The target is the molybdopterin converting factor small subunit from Actinomycetes: MAVVTVRYWAGAKRAAGVDHEMLAADTVGRLRAVLAERPALLQLSVVASFLVDGQRAHDTTALGDGAEVDVLPPFAGG

The starting antibody Fv is: VH: EVQLVQSGAEVKKPGSSVKVSCKASGGSFIDVDASWVRQAPGQGLEWMGVINLLFDTANYAQKFQGRVTITADESTSTAYMELSSLRSEDTAVYYCAREFLDLSRGKRSIYWGQGTLVTVSS VL: NFMLTQPHSVSESPGKTVTISCTRSSGSITVRYVQWYQQRPGSAPTTVIYDDDKRPSGVPDRFSGSIDSSSNSASLTISGLKTEDEADYYCQSVNYLEMYAVFGGGTKLTVL

A model of the two together, with the target as the first chain:
Amino acid sequence: MAVVTVRYWAGAKRAAGVDHEMLAADTVGRLRAVLAERPALLQLSVVASFLVDGQRAHDTTALGDGAEVDVLPPFAGG
Amino acid sequence: EVQLVQSGAEVKKPGSSVKVSCKASGGSFIDVDASWVRQAPGQGLEWMGVINLLFDTANYAQKFQGRVTITADESTSTAYMELSSLRSEDTAVYYCAREFLDLSRGKRSIYWGQGTLVTVSS
Amino acid sequence: NFMLTQPHSVSESPGKTVTISCTRSSGSITVRYVQWYQQRPGSAPTTVIYDDDKRPSGVPDRFSGSIDSSSNSASLTISGLKTEDEADYYCQSVNYLEMYAVFGGGTKLTVL
Repeated sequence: MAVVTVRYWAGAKRAAGVDHEMLAADTVGRLRAVLAERPALLQLSVVASFLVDGQRAHDTTALGDGAEVDVLPPFAGG
Repeated sequence: EVQLVQSGAEVKKPGSSVKVSCKASGGSFIDVDASWVRQAPGQGLEWMGVINLLFDTANYAQKFQGRVTITADESTSTAYMELSSLRSEDTAVYYCAREFLDLSRGKRSIYWGQGTLVTVSS
Repeated sequence: NFMLTQPHSVSESPGKTVTISCTRSSGSITVRYVQWYQQRPGSAPTTVIYDDDKRPSGVPDRFSGSIDSSSNSASLTISGLKTEDEADYYCQSVNYLEMYAVFGGGTKLTVL
């Protein structure tokens, strides 16, 4: 199980209550499910886009140890 | 630093369409979304819609639903807004407002284009 | 949808402090971040506050943003007013789940 740094942007940061955190997941889809387990992040987790090491990612994208994941709402104006 | 440059002013007849462009240049950045906002003479800012550049999905204000189309060309870093069935009430300055991320600095930035005057007259 | 209500105009003397309010009509102001934009006459808007209280590079620290949950409002505060601060100011908030944004009606700041 990879341990990754998750950074939150815009409205995702407000929903998470922190700028970043360390989470364990081996795919983006697993990370989305981890976020969905937290009530404050459930709605965000459904609509969020993910970048892995600066690259656009999909739920099947693998995560290695030390990967940097950015979590973005679909419309970041807030 | 990002710069947004919009296409030039246009004079249009009622019933026609206009397509305004908004090209981003400068620096290294993640291109997140592009919104279009208009301002009629003497009036406030009116949100028209947005495109999410990561999923290529758009949403529009109800007032413009059916008349506006917002698109983007990732290869040229250009966003577009097309407004059809133009009326005199559509005379306004049209702005793009675009969001970018600087991942290395952890910064989010919202930049505005210079505006495009669209005049709709007989 | 919700509305953001701003006073039509505010005025204050150079060197003093002014606060511009932005009141949300429904739902909590604390649920989504608020942005503030400055528009000088004849110019495009520029961002002066994002994410409630963050300043973009180049915006003086005399500009600050805040949220008051009890009045369900956001505020833009400008201290040490200068004549160049005379402009229209707009608040904005978004609903990223439904992908729409709302602007306040704008506030004309006069520096006398």

Every structure and binding effect described here is predicted by computation, not measured.

The first variant combines heavy L53Y and L101F with light T30L and L97Y, numbered sequentially along each chain. Heavy L53 grazes target R56, and heavy L101 rests against target W9 and L72. Light T30 makes a backbone hydrogen bond to target R14, while light L97 contacts target Q43. This combination is predicted to bind far worse than the starting design. It yields no reliable pose, so contacts cannot explain the loss.

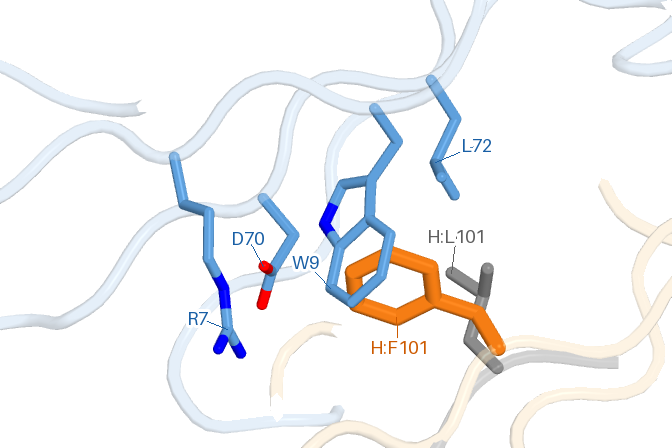
Heavy L101F is overlaid on the earlier pose, with the old side chain gray, the new one orange, and target R7, W9, D70 and L72 blue. Dashes in these pictures mark polar contacts in a single prediction; the text follows the consensus of the predictions, so the two can differ.

Again from the starting design, heavy R108K replaces a CDR-H3 arginine lying against target W9 and A10. Predicted affinity is lower. The lysine leaves both residues and only brushes target G77, while light Y96 loses target V47. Since the charge is conserved, arginine's reach and flat guanidinium group probably matter here.

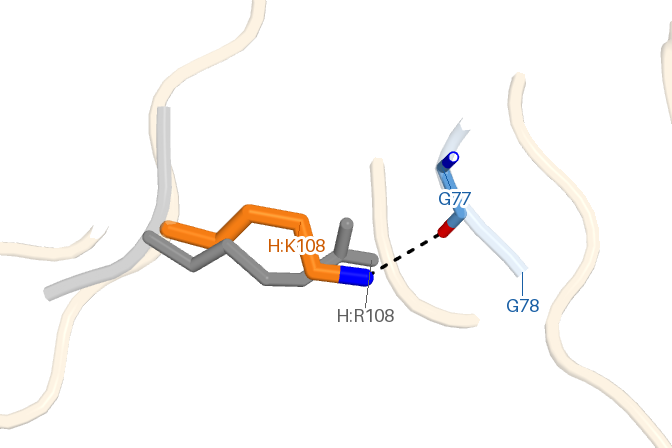
Heavy R108K appears near target G77 and G78, with the old binder overlaid on the new pose.

Light R32D reverses the charge of a CDR-L1 residue at the edge of target R14. The substitution is predicted to be beneficial and gives the best design so far. The aspartate is just as peripheral, and heavy E99 loses its packing with target A76, so direct contacts offer no explanation. Replacing a positive charge with a negative one near the target arginine may ease repulsion.

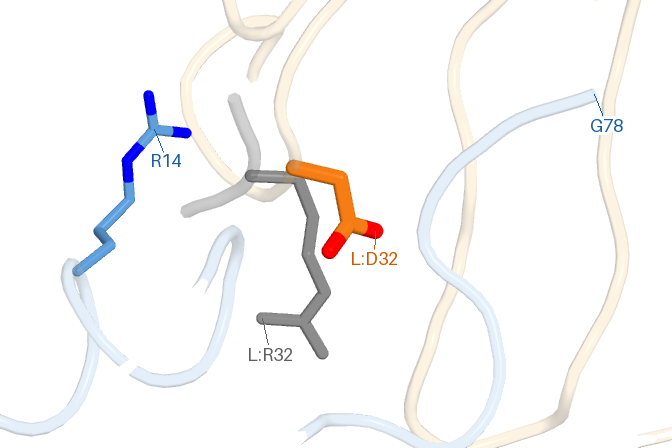
Light R32D is shown with target R14 and G78.

On that background, heavy G106Y adds a side chain where a CDR-H3 glycine scarcely reaches target R7 and W9. The modelled interface improves, and the substitution is kept. The tyrosine lies against target R7, W9 and D19 and hydrogen bonds to the backbone of Y8 and D19. It likely fills unused space, offering both a broad ring and a polar tip.

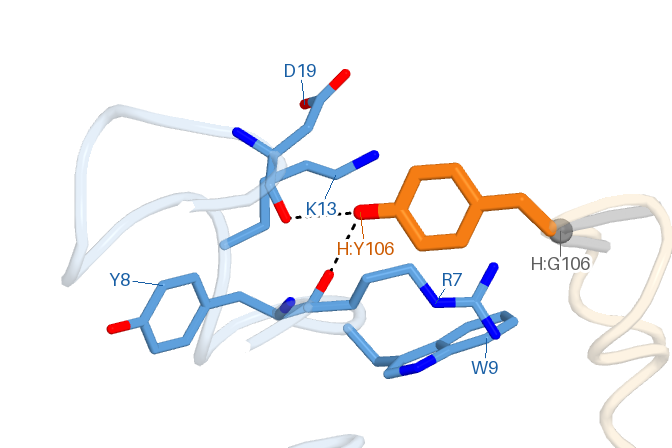
Heavy G106Y is shown with target R7, Y8, W9 and D19.

The next variant carries heavy L54Q and L103R with light Y33E and V94L. Heavy L54 contacts target S49 and R56, and heavy L103 contacts target W9 and L51 while its backbone bonds to R7. Light Y33 covers target A10, K13 and R14, and light V94 meets target F75 and A76. The variant underperforms badly in silico and is dropped.

Heavy R103 gains salt bridges to target E68 and D70, but abandons W9 and L51 and approaches the positive R7. Light E33 trades target K13 and R14 for G11. Lost hydrophobic packing and charge repulsion may outweigh the new polar contacts, although no substitution is isolated.

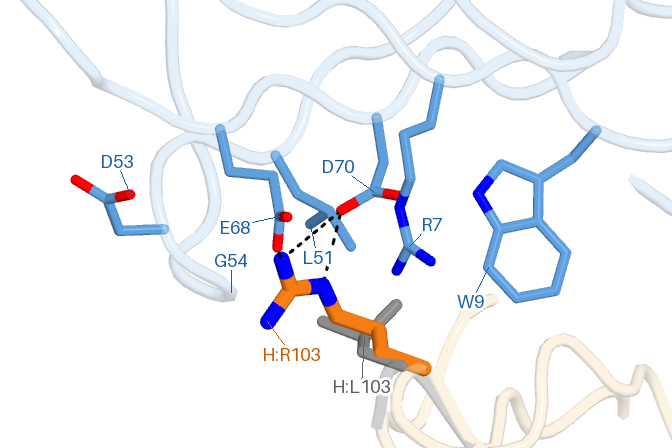
Heavy L103R is drawn among target R7, W9, L51, E68 and D70.

Light V31F, Y33V, L97F and M99L are tried together. In CDR-L1, V31 skims target R14 and Y33 covers target A10, K13 and R14. In CDR-L3, L97 meets target Q43 and M99 meets target P74. Predicted affinity is higher, and all four substitutions enter the best design so far.

Light F97 extends to target V46 and V47, light L99 adds target F75, and light F31 stays marginal. Light V33 retains only target A10, but light D32 now hydrogen bonds to the target G11 backbone and light D51 forms a salt bridge with target K13. Removing the bulky tyrosine may let these aspartates approach, though the gain belongs to the group.

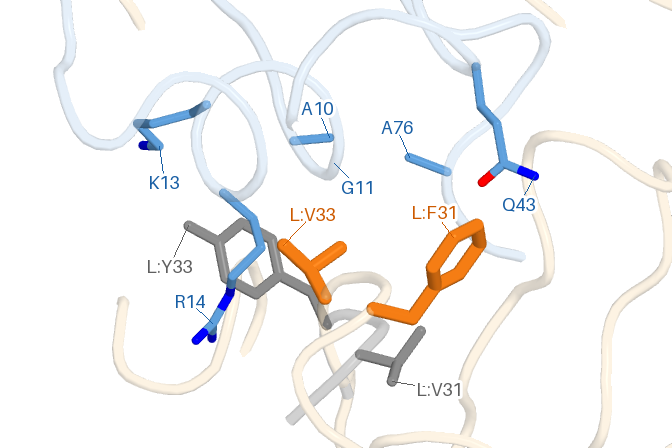
Light Y33V and V31F appear with target A10, G11, K13, R14 and Q43.

Light Y96H shrinks a CDR-L3 ring that contacts target Q43, L44, V47 and P73. The change is predicted to be neutral, and tyrosine stays. Histidine keeps only target L44, which suggests that some of the tyrosine's packing is dispensable.

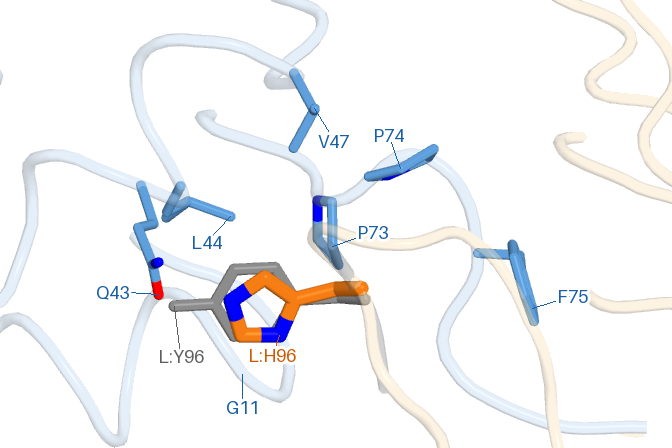
Light Y96H is shown with target Q43, L44, V47 and P73.

Another variant joins heavy L53F and L101Y to light V94A and Y96N. Heavy L53 grazes target R56, and heavy L101 contacts target W9 and L72. Light V94 meets target F75 and A76, and light Y96 spans target Q43, L44, V47 and P73. The modelled interface deteriorates, so none is kept.

The new heavy-chain rings reach no additional partners. Light A94 loses target A76, light N96 contacts only target P74, and hydrogen bonds to the target backbone at G11 and A76 disappear. Thinner CDR-L3 packing is one plausible cause.

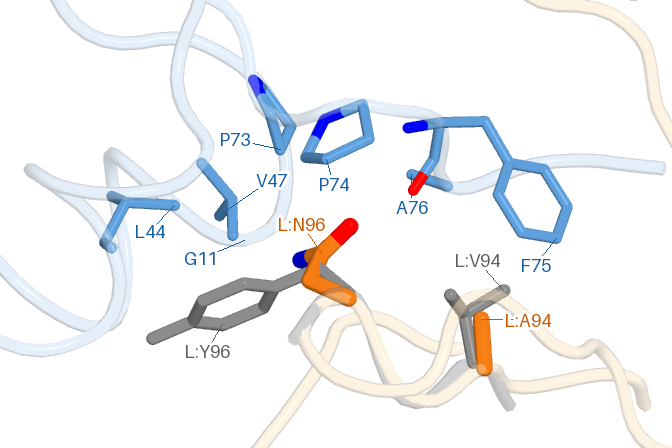
Light Y96N and V94A appear with target L44, V47 and P73 through A76.

Heavy Y106H and R108K are next paired with the light reversions V33Y and F97L. Heavy Y106 contacts target R7, W9, D19 and the Y8 backbone, and heavy R108 contacts target W9 and A10. Light V33 touches target A10, and light F97 covers target Q43, V46 and V47. Predicted affinity is much lower, and the variant is discarded.

Heavy H106 loses target R7 and D19, heavy K108 makes only glancing contact, and light L97 keeps just target Q43. Light Y33 regains target K13 and R14, but the salt bridge from light D51 disappears, consistent with crowding by the tyrosine. Several losses probably add up.

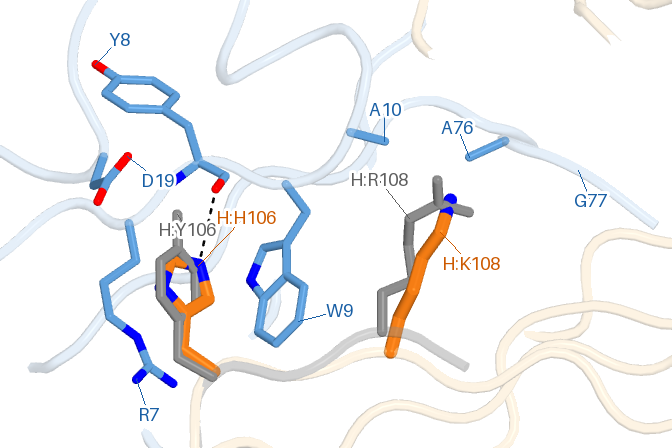
Heavy Y106H and R108K are drawn with target R7 through A10 and D19.

Light L99A trims a leucine resting on target P74 and F75. Predicted affinity is essentially unchanged, and leucine is retained. Alanine hardly reaches target F75, so this packing seems to contribute little.

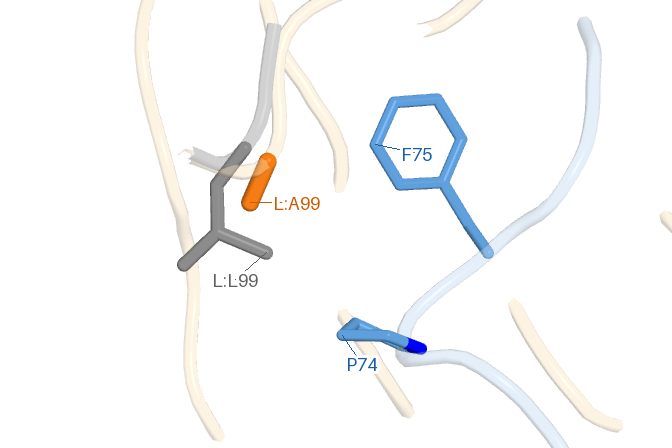
Light L99A is shown beside target P74 and F75.

Heavy K107L removes the charge from a CDR-H3 residue that just brushes target W9. In silico, it performs about as well as the best design so far and is not adopted. Leucine is equally marginal, probably because this position lies outside the main contact surface.

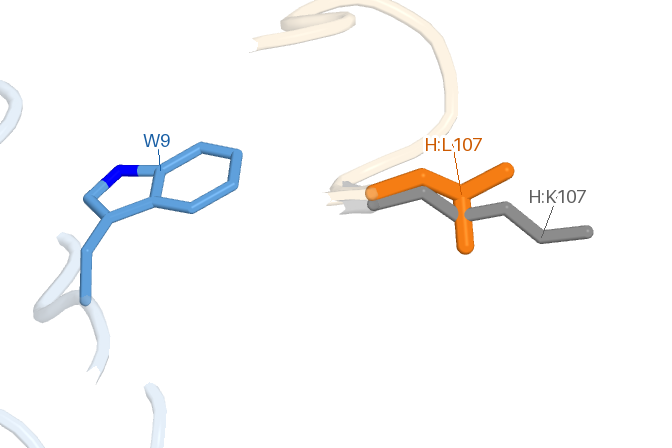
Heavy K107L appears with target W9.

Light F97L, on its own, replaces the ring covering target Q43, V46 and V47. The modelled interface holds steady, and phenylalanine remains. Leucine contacts only target Q43, implying that reaching the two valines adds little.

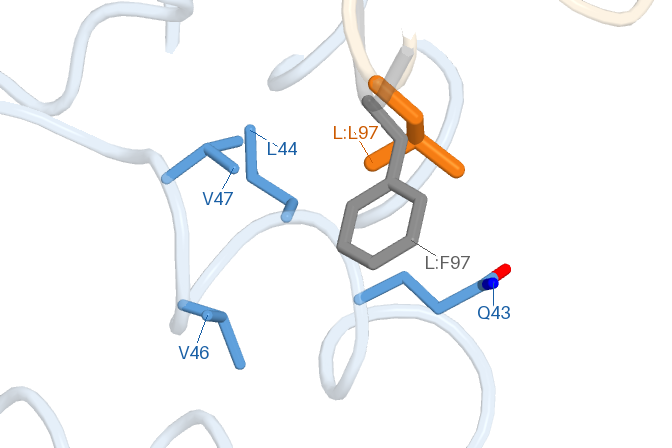
Light F97L is drawn with target Q43, L44, V46 and V47.

Heavy D33A shortens a CDR-H1 aspartate lying against target F75. This is predicted to be neutral and is not carried forward. Alanine only skims target P74 and F75, and light L99 loses target F75, while heavy I30 gains target L51. These shifts may cancel, or each may be minor.

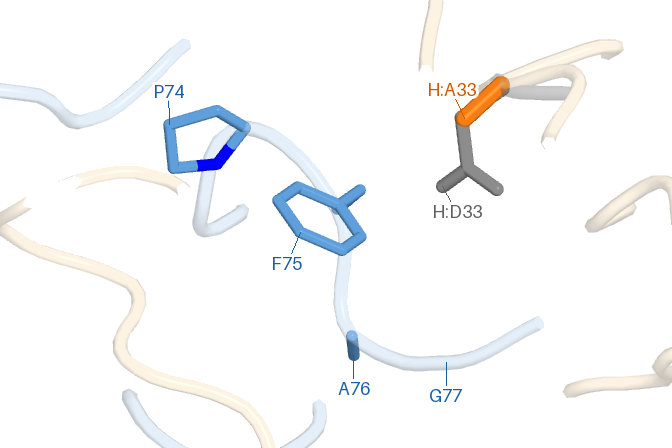
Heavy D33A is shown with target P74 through G77.

Light L99M restores the starting residue where leucine contacts target P74 and F75. The variant is predicted to bind about equally well, so leucine stays. Methionine keeps only target P74, while heavy I30 and R108 pick up contacts elsewhere. Together with the alanine result, this suggests a tolerant position.

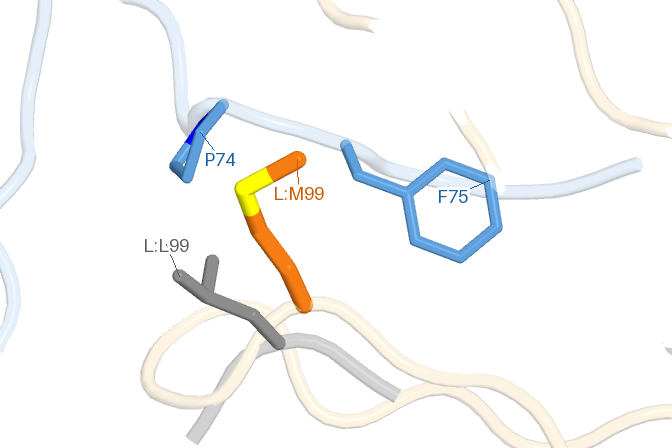
Light L99M appears beside target P74 and F75.

Heavy K107I puts a branched side chain in place of the lysine at the fringe of target W9. Predicted affinity hardly moves, and lysine is kept. Like leucine, isoleucine gains no real contact, which likely explains the indifference.

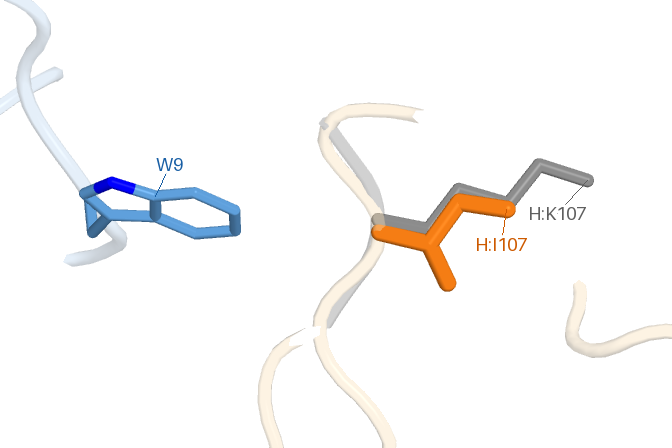
Heavy K107I is drawn with target W9.

Heavy L101V, Y106F and R108I are combined with light F31I. All three heavy residues contact target W9. Heavy L101 also meets target L72, heavy Y106 meets target R7, D19 and the Y8 backbone, and heavy R108 meets target A10. Light F31 grazes target R14 and Q43. The set is predicted to be strongly deleterious and is rejected.

Heavy V101 no longer reaches target L72, and heavy F106, lacking the hydroxyl, loses target D19 and the bond to Y8. Heavy I108 keeps arginine's partners, and light I31 stays peripheral. Light D32 and V33 also lose target G11 and A10. Contact with target W9 alone appears insufficient, though no single substitution can be blamed.

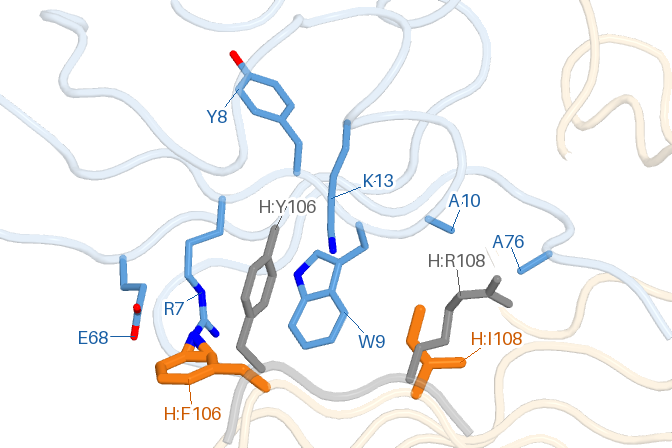
Heavy Y106F and R108I appear with target R7, Y8, W9 and A10.

The best design overall carries heavy G106Y and light V31F, R32D, Y33V, L97F and M99L. Its interface is modelled with confidence, and it is predicted to bind far better than the start.

Its sequence is: VH: EVQLVQSGAEVKKPGSSVKVSCKASGGSFIDVDASWVRQAPGQGLEWMGVINLLFDTANYAQKFQGRVTITADESTSTAYMELSSLRSEDTAVYYCAREFLDLSRYKRSIYWGQGTLVTVSS VL: NFMLTQPHSVSESPGKTVTISCTRSSGSITFDVVQWYQQRPGSAPTTVIYDDDKRPSGVPDRFSGSIDSSSNSASLTISGLKTEDEADYYCQSVNYFELYAVFGGGTKLTVL

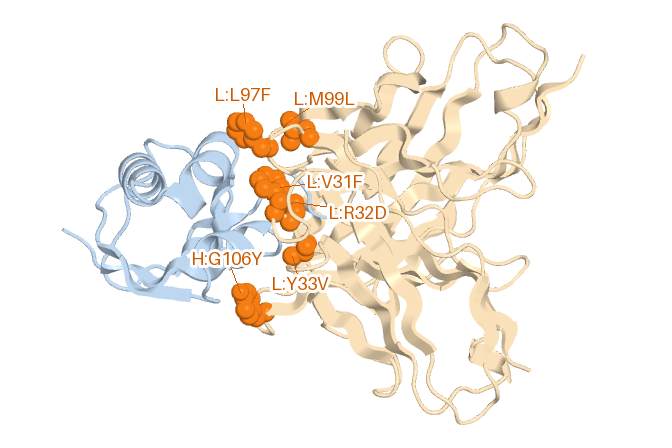
The whole complex shows the target in pale blue and the binder in pale orange, with substituted side chains as orange spheres.

The predictions favor a CDR-H3 that surrounds target W9, with leucines at heavy 101 and 103 reaching target L72 and L51, tyrosine at heavy 106 bonding to the strand backbone, and arginine at heavy 108. Near target K13 and R14, they favor aspartates at light 32, 51 and 52, perhaps helped by a compact residue at light 33. Of these preferences, only heavy 106, heavy 108 and light 32 rest on single substitutions.

The target's tail, P74 through G78, lies between the chains in the model. Heavy W47 and V50 and light V94 give target F75 hydrophobic surroundings, while heavy N52 and E99 and light Q35, Y37 and Q92 hydrogen bond to the tail's backbone. Heavy 33 and 107 and light 96, 97 and 99 tolerate the single changes tried. The predictions argue against lysine at heavy 108 and arginine at light 32 and, less directly, against a positive charge at heavy 103 or the loss of tyrosine at heavy 106.